User: The target is a diguanylate cyclase domain-containing protein from Clostridioides difficile.

Target sequence: DIVIGEYIVLIEIDNLKMIKVYEGHNVVDKILCYFVSLLNKELINSTSIIRLGGDEFIVIFSSDVDKNYVYSQLEALRENFLKVFSKYKYLSFSYGVDTVKRNLKLTIVELDKKMYKNKKKFDKNDY

Starting nanobody, numbered sequentially: QVQLQESGGGLVQPGGSLRLSCAASGSISDMRYVGWYRQPPGKQREWVATILSSGKTYYADSVKGRFAISRDNAKNTVYLQMNDLKPEDTAVYYCNAFIGDIESWGQGTQVTVSS

Model: All structures and binding effects here are computed, not measured.

User: Would changing the binder's leucine 52 to tyrosine hurt its grip?

Model: Yes, predicted binding weakens greatly. Leu52, in CDR2, rests against the target's helical Glu75, Ala76 and Glu79. With tyrosine, no reliable pose emerges, perhaps because the ring is too bulky.

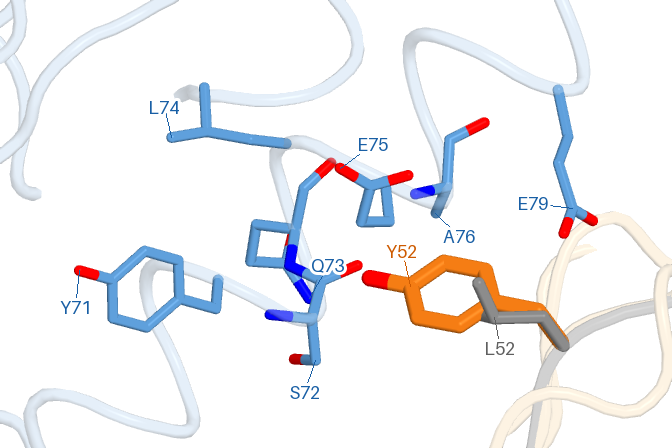
Leucine 52 to tyrosine near target Glu75, Ala76 and Glu79, with the old side chain gray, the new orange and target residues blue. In every panel, a dashed line is a polar contact in that particular model; only those that persist from model to model count as bonds in the text.

User: With arginine 32 to asparagine and isoleucine 102 to threonine, does it bind more tightly or more loosely?

Model: More tightly, as modelled, making this the running best. In CDR1, Asn32 keeps arginine's contact with target Asn80 but loses the salt bridge to Glu42, which the binder's Phe98 now touches. Position 102, in CDR3, makes no lasting contact either way.

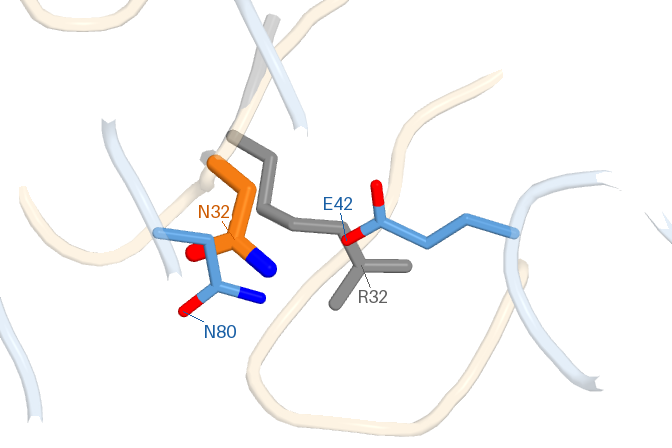
Arginine 32 to asparagine beside target Glu42 and Asn80.

User: Following aspartate 101 to glutamate, how does the binder compare with the running best?

Model: It is predicted to bind worse. The longer CDR3 side chain keeps the salt bridge to target Lys41 and adds a hydrogen bond to Ser37, so the contacts don't explain the loss.

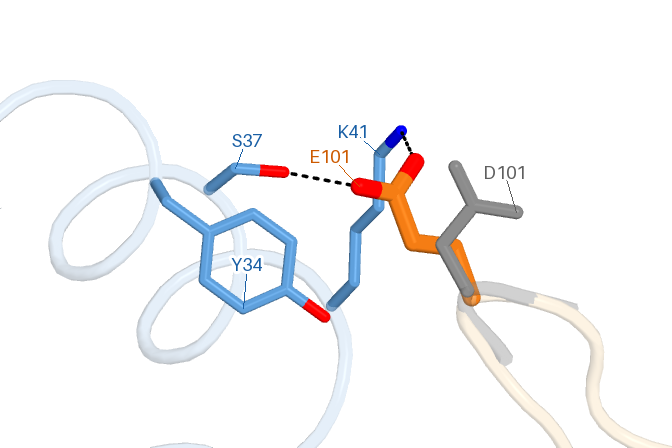
Aspartate 101 to glutamate beside target Ser37 and Lys41.

User: Do leucine 52 to phenylalanine, serine 53 to leucine and phenylalanine 98 to asparagine favour binding or disfavour it?

Model: They strongly disfavour it in the prediction, leaving no dependable pose. Leu52's helix contact, Ser53's hydrogen bond to target Glu79 and Phe98's contact with target Glu42 are all at stake, so the blame can't be divided.

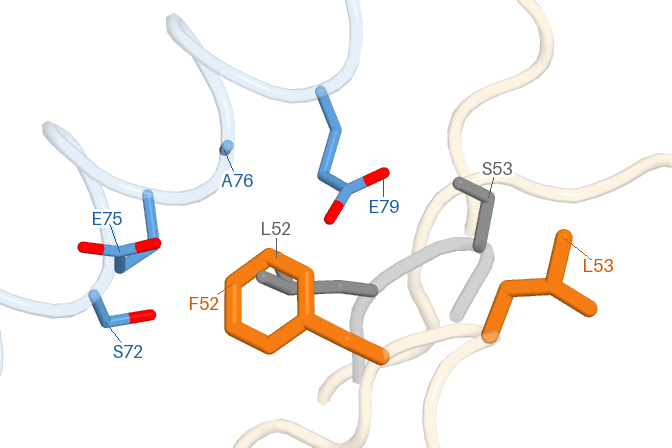
Leucine 52 to phenylalanine and serine 53 to leucine near target Ala76 and Glu79.

User: Is binding lower or higher after asparagine 32 to histidine and leucine 52 to lysine?

Model: Predicted binding is far lower. Asn32 touched target Asn80 and Leu52 lay between target Glu75 and Glu79, but neither replacement can be placed reliably. Nearby acids apparently don't guarantee that lysine fits.

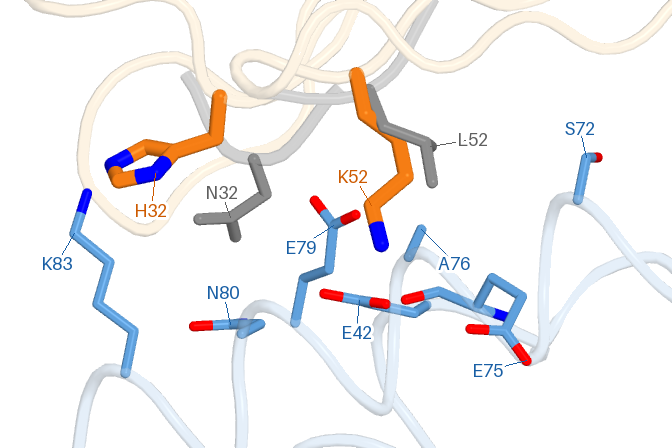
Asparagine 32 to histidine and leucine 52 to lysine near target Glu75, Glu79 and Asn80.

User: Would leucine 52 to phenylalanine with serine 53 to asparagine hurt the grip?

Model: Yes, severely: no convincing complex is predicted. Asparagine could in principle hydrogen-bond to target Glu79 as serine does, so I suspect the ring crowds the helix, though neither replacement is isolated.

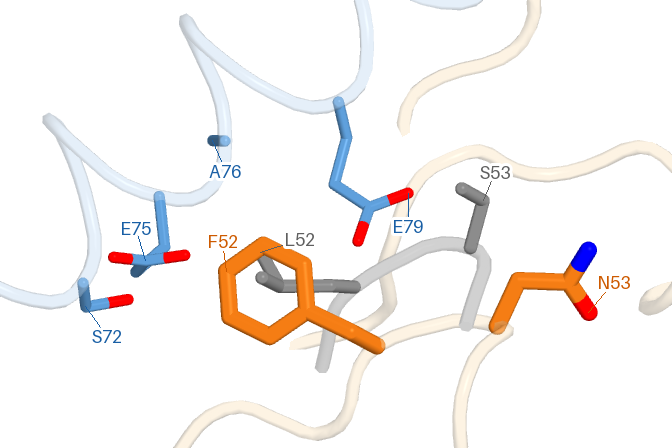
Leucine 52 to phenylalanine and serine 53 to asparagine near target Ala76 and Glu79.

User: Is binding tighter or looser with serine 53 to aspartate, tyrosine 58 to phenylalanine and tyrosine 59 to glycine?

Model: Looser, in a different modelled pose. These CDR2 residues contacted target Asn68, Tyr71, Ser72, Glu75 and Glu79. Now Asp53 pairs with target Lys113, Phe58 meets target Leu52, Glu56 and Ile108, and Gly59 bonds to that leucine's backbone. Repulsion between Asp53 and target Glu79 may encourage the move.

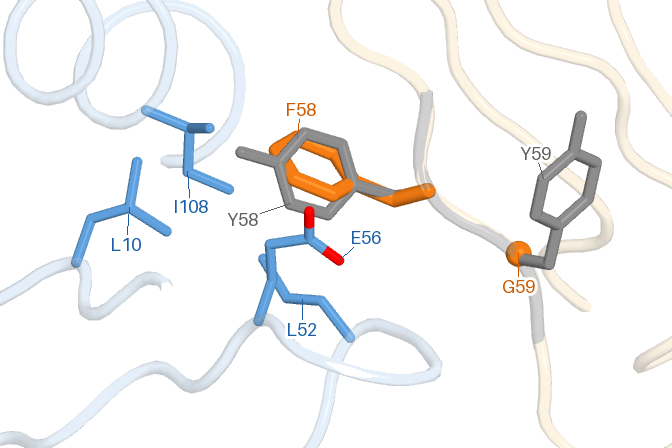
Tyrosine 58 to phenylalanine and tyrosine 59 to glycine near target Leu52, Glu56 and Ile108.

User: How does leucine 52 to tryptophan compare with the running best?

Model: It is expected to bind far worse, with no trustworthy pose. The space leucine fills over target Ala76 probably cannot take a double ring.

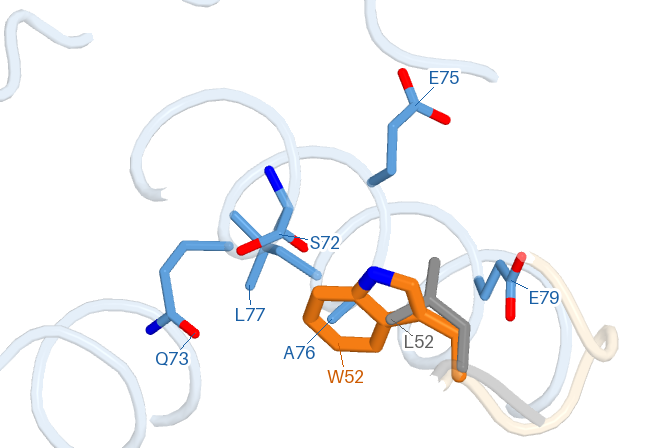
Leucine 52 to tryptophan near target Glu75, Ala76 and Glu79.

User: Do leucine 52 to tyrosine, lysine 56 to histidine and phenylalanine 98 to tyrosine favour binding or disfavour it?

Model: They heavily disfavour predicted binding, and the pose is uncertain. Lys56 formed a salt bridge with target Glu75 and Phe98 touched target Glu42, but Tyr52, already damaging alone, may be explanation enough.

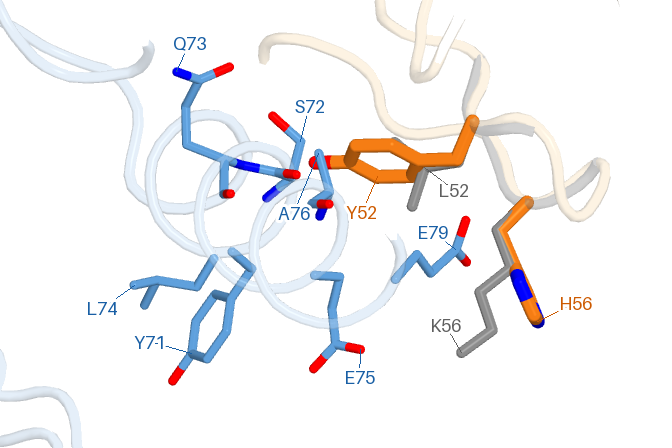
Leucine 52 to tyrosine and lysine 56 to histidine near target Glu75 and Glu79.

User: Is binding lower or higher after asparagine 32 to arginine?

Model: Lower, by prediction. Arginine regains its salt bridge with target Glu42, but Phe98 loses its packing against that glutamate, as does Asp101 against target Lys41. This reversal suggests that Asn32 contributed to the second step's gain.

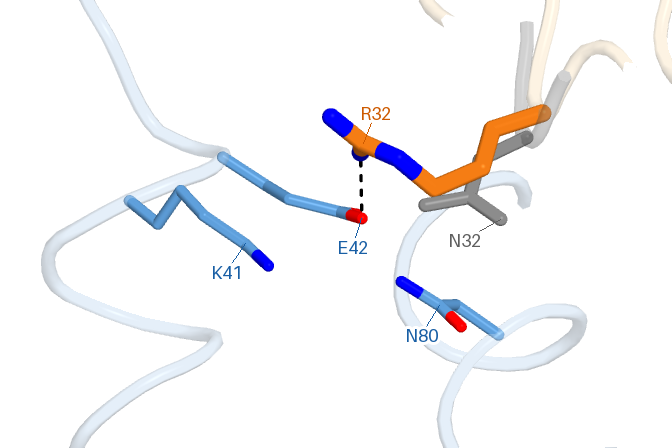
Asparagine 32 to arginine beside target Lys41, Glu42 and Asn80.

User: Would leucine 52 to isoleucine, serine 54 to phenylalanine and aspartate 101 to serine hurt the grip?

Model: Yes, computed binding falls sharply, without a settled pose. Together they reshape the helix contact, remove a hydroxyl that bonded to target Glu79 and drop the charge paired with target Lys41. Any of these could matter.

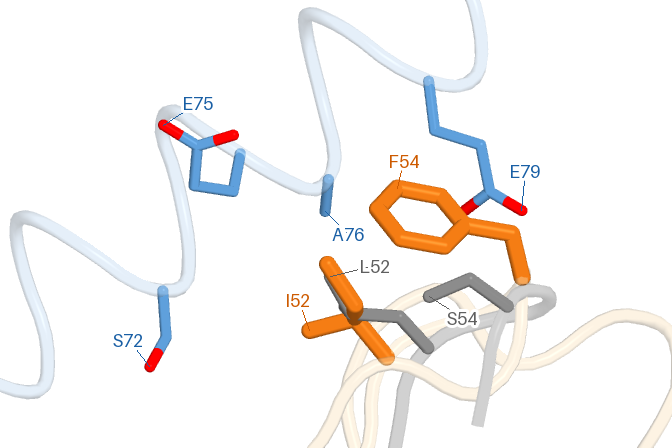
Leucine 52 to isoleucine and serine 54 to phenylalanine near target Ala76 and Glu79.

User: Does leucine 52 to lysine with serine 53 to asparagine tighten or loosen binding?

Model: It loosens predicted binding greatly, leaving the new contacts unknown. Both original residues met target Glu79, and burying lysine's charge in leucine's place may be costly.

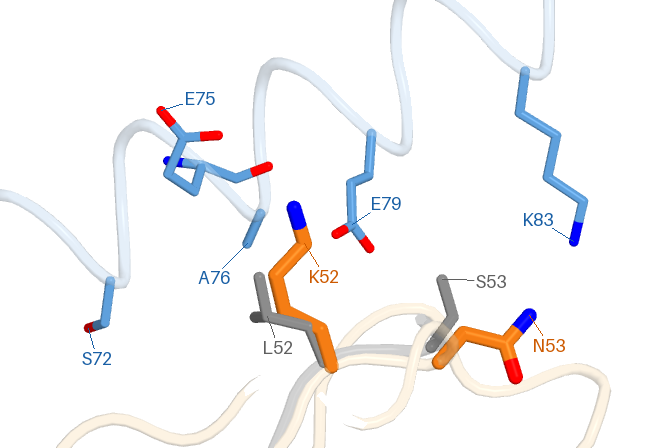
Leucine 52 to lysine and serine 53 to asparagine near target Glu75 and Glu79.

User: Following asparagine 32 to leucine, aspartate 101 to asparagine and glutamate 103 to leucine, how does the binder compare?

Model: It is predicted to bind better and becomes the running best. Leu32 reaches target Glu42 as well as Asn80, while Asn101 stays against target Lys41 without the salt bridge. In CDR3, Glu103 only grazed target Asn45, whereas Leu103 leans on target Ile44, a plausible hydrophobic gain.

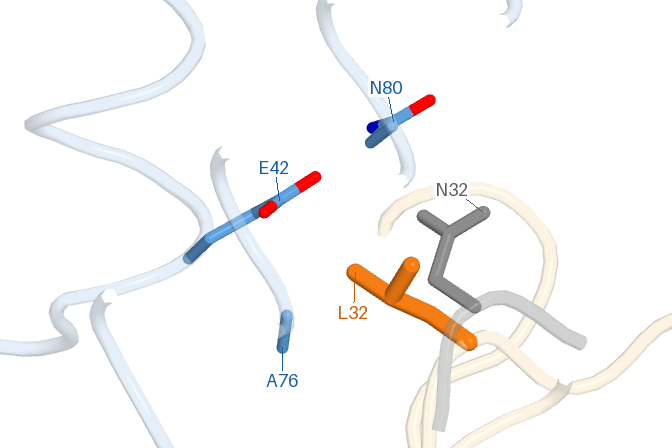
Asparagine 32 to leucine beside target Glu42, Ala76 and Asn80.

User: Does leucine 32 to asparagine favour binding or disfavour it?

Model: It favours modelled binding and is carried forward. Asn32 gives up target Glu42, keeps Asn80 and hydrogen-bonds to Ala76's backbone, which leucine's side chain cannot do. The previous step's gain therefore probably came from position 101, 103 or both.

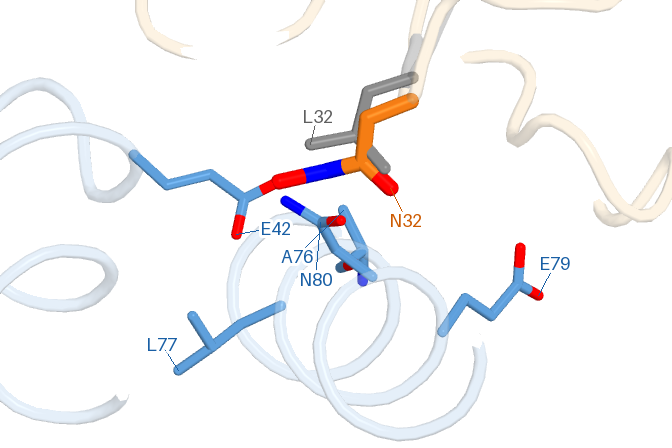
Leucine 32 to asparagine beside target Ala76 and Asn80.

User: Is binding lower or higher after asparagine 32 to arginine, serine 53 to arginine and asparagine 101 to aspartate?

Model: Neither; the prediction is essentially unchanged, so the running best stays. Arg32 and Asp101 form salt bridges with target Glu42 and Lys41, and Tyr33 bonds to target Gln73. Possibly offsetting this, the replaced residues' hydrogen bonds to target Ala76 and Glu79 go, and Arg53 and Asp101 approach like charges, target Lys83 and Glu42.

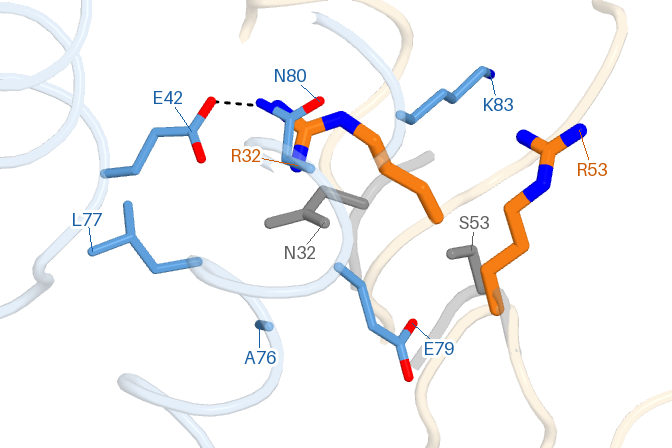
Asparagine 32 to arginine and serine 53 to arginine near target Glu42, Glu79 and Lys83.

User: Would isoleucine 99 to leucine with asparagine 101 to glycine hurt the grip?

Model: No, binding is expected to hold steady, though neither is kept. Before and after, position 99 has no stable contact and 101 only brushes target Lys41. Elsewhere, Asn32 gains a hydrogen bond to target Asn80, while Tyr37 leaves target Tyr69.

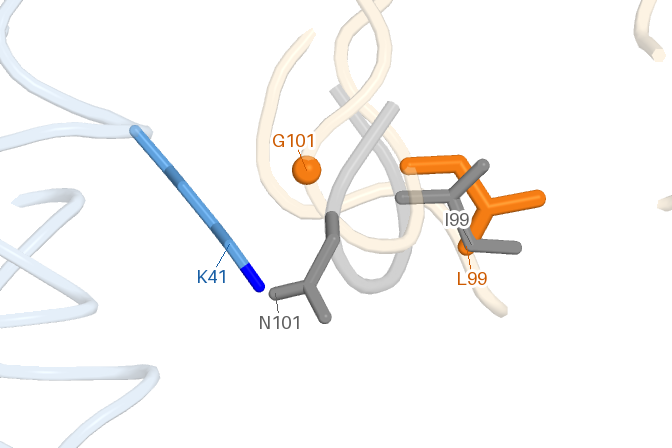
Isoleucine 99 to leucine and asparagine 101 to glycine, with target Lys41.

User: Is binding tighter or looser with serine 54 to arginine and tyrosine 58 to arginine?

Model: Much looser, with no credible pose predicted. Ser54 bonded to target Glu79, and Tyr58 covered target Tyr71, Ser72 and Glu75. Long, flexible arginines may fail to reproduce that fit despite their complementary charge.

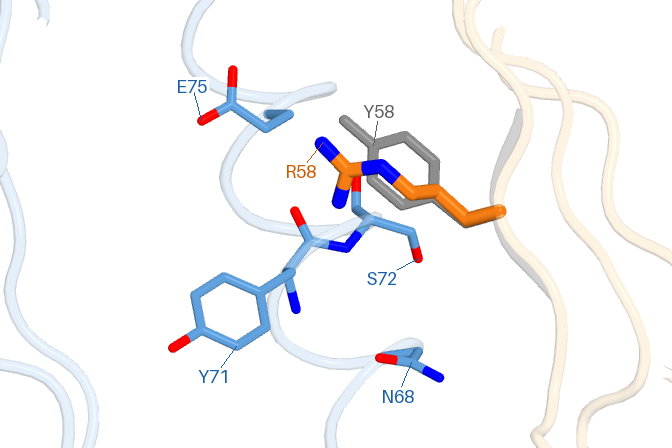
Tyrosine 58 to arginine near target Tyr71, Ser72 and Glu75.

User: Following serine 54 to histidine, phenylalanine 98 to serine and leucine 103 to phenylalanine, how does the binder compare?

Model: It binds comparably in the model, so the running best stands. His54 keeps one of two hydrogen bonds to target Glu79, Ser98 trades target Lys41 and Glu42 for a bond to Asn80, and Phe103 touches target Glu42 besides Ile44. Tyr33 bonds to target Glu42, and Tyr37 and Trp105 reach target Ile44. The gains seem to be cancelled as Thr50 leaves target Ser72 and Tyr58 leaves target Tyr71 and Glu75.

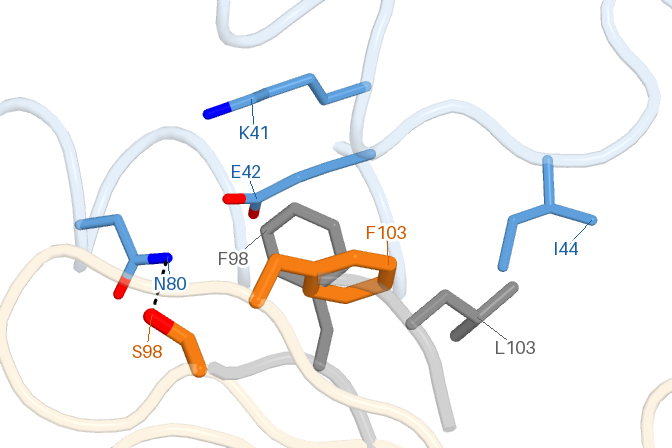
Phenylalanine 98 to serine and leucine 103 to phenylalanine near target Glu42, Ile44 and Asn80.

User: Which design is best overall?

Model: The one carrying Asn32, Asn101, Thr102 and Leu103. It is predicted to bind far better than the start, with a confidently modelled interface.

Its sequence: QVQLQESGGGLVQPGGSLRLSCAASGSISDMNYVGWYRQPPGKQREWVATILSSGKTYYADSVKGRFAISRDNAKNTVYLQMNDLKPEDTAVYYCNAFIGNTLSWGQGTQVTVSS

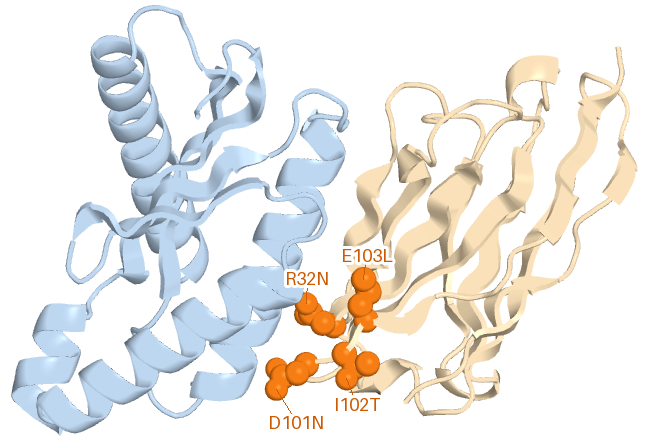
The final complex, with the target pale blue, the binder pale orange and changed side chains as orange spheres.

User: What does this target want from a binder?

Model: The predictions favour a close CDR2 fit along the target helix: leucine at 52, small hydrogen-bonding residues at 53 and 54 facing target Glu79, and tyrosine at 58. Framework Trp47 and Asp61, never varied, meet target Asp66 and Asn68. Asparagine does best among the residues tried at 32, and a hydrophobic residue at 103 appears to suit target Ile44. Position 101 seems to need no charge.

They argue against large rings at 52, and every step replacing that leucine fares far worse. Glutamate at 101 and arginine alone at 32 also lower predicted binding, so a salt bridge is no assurance of improvement here.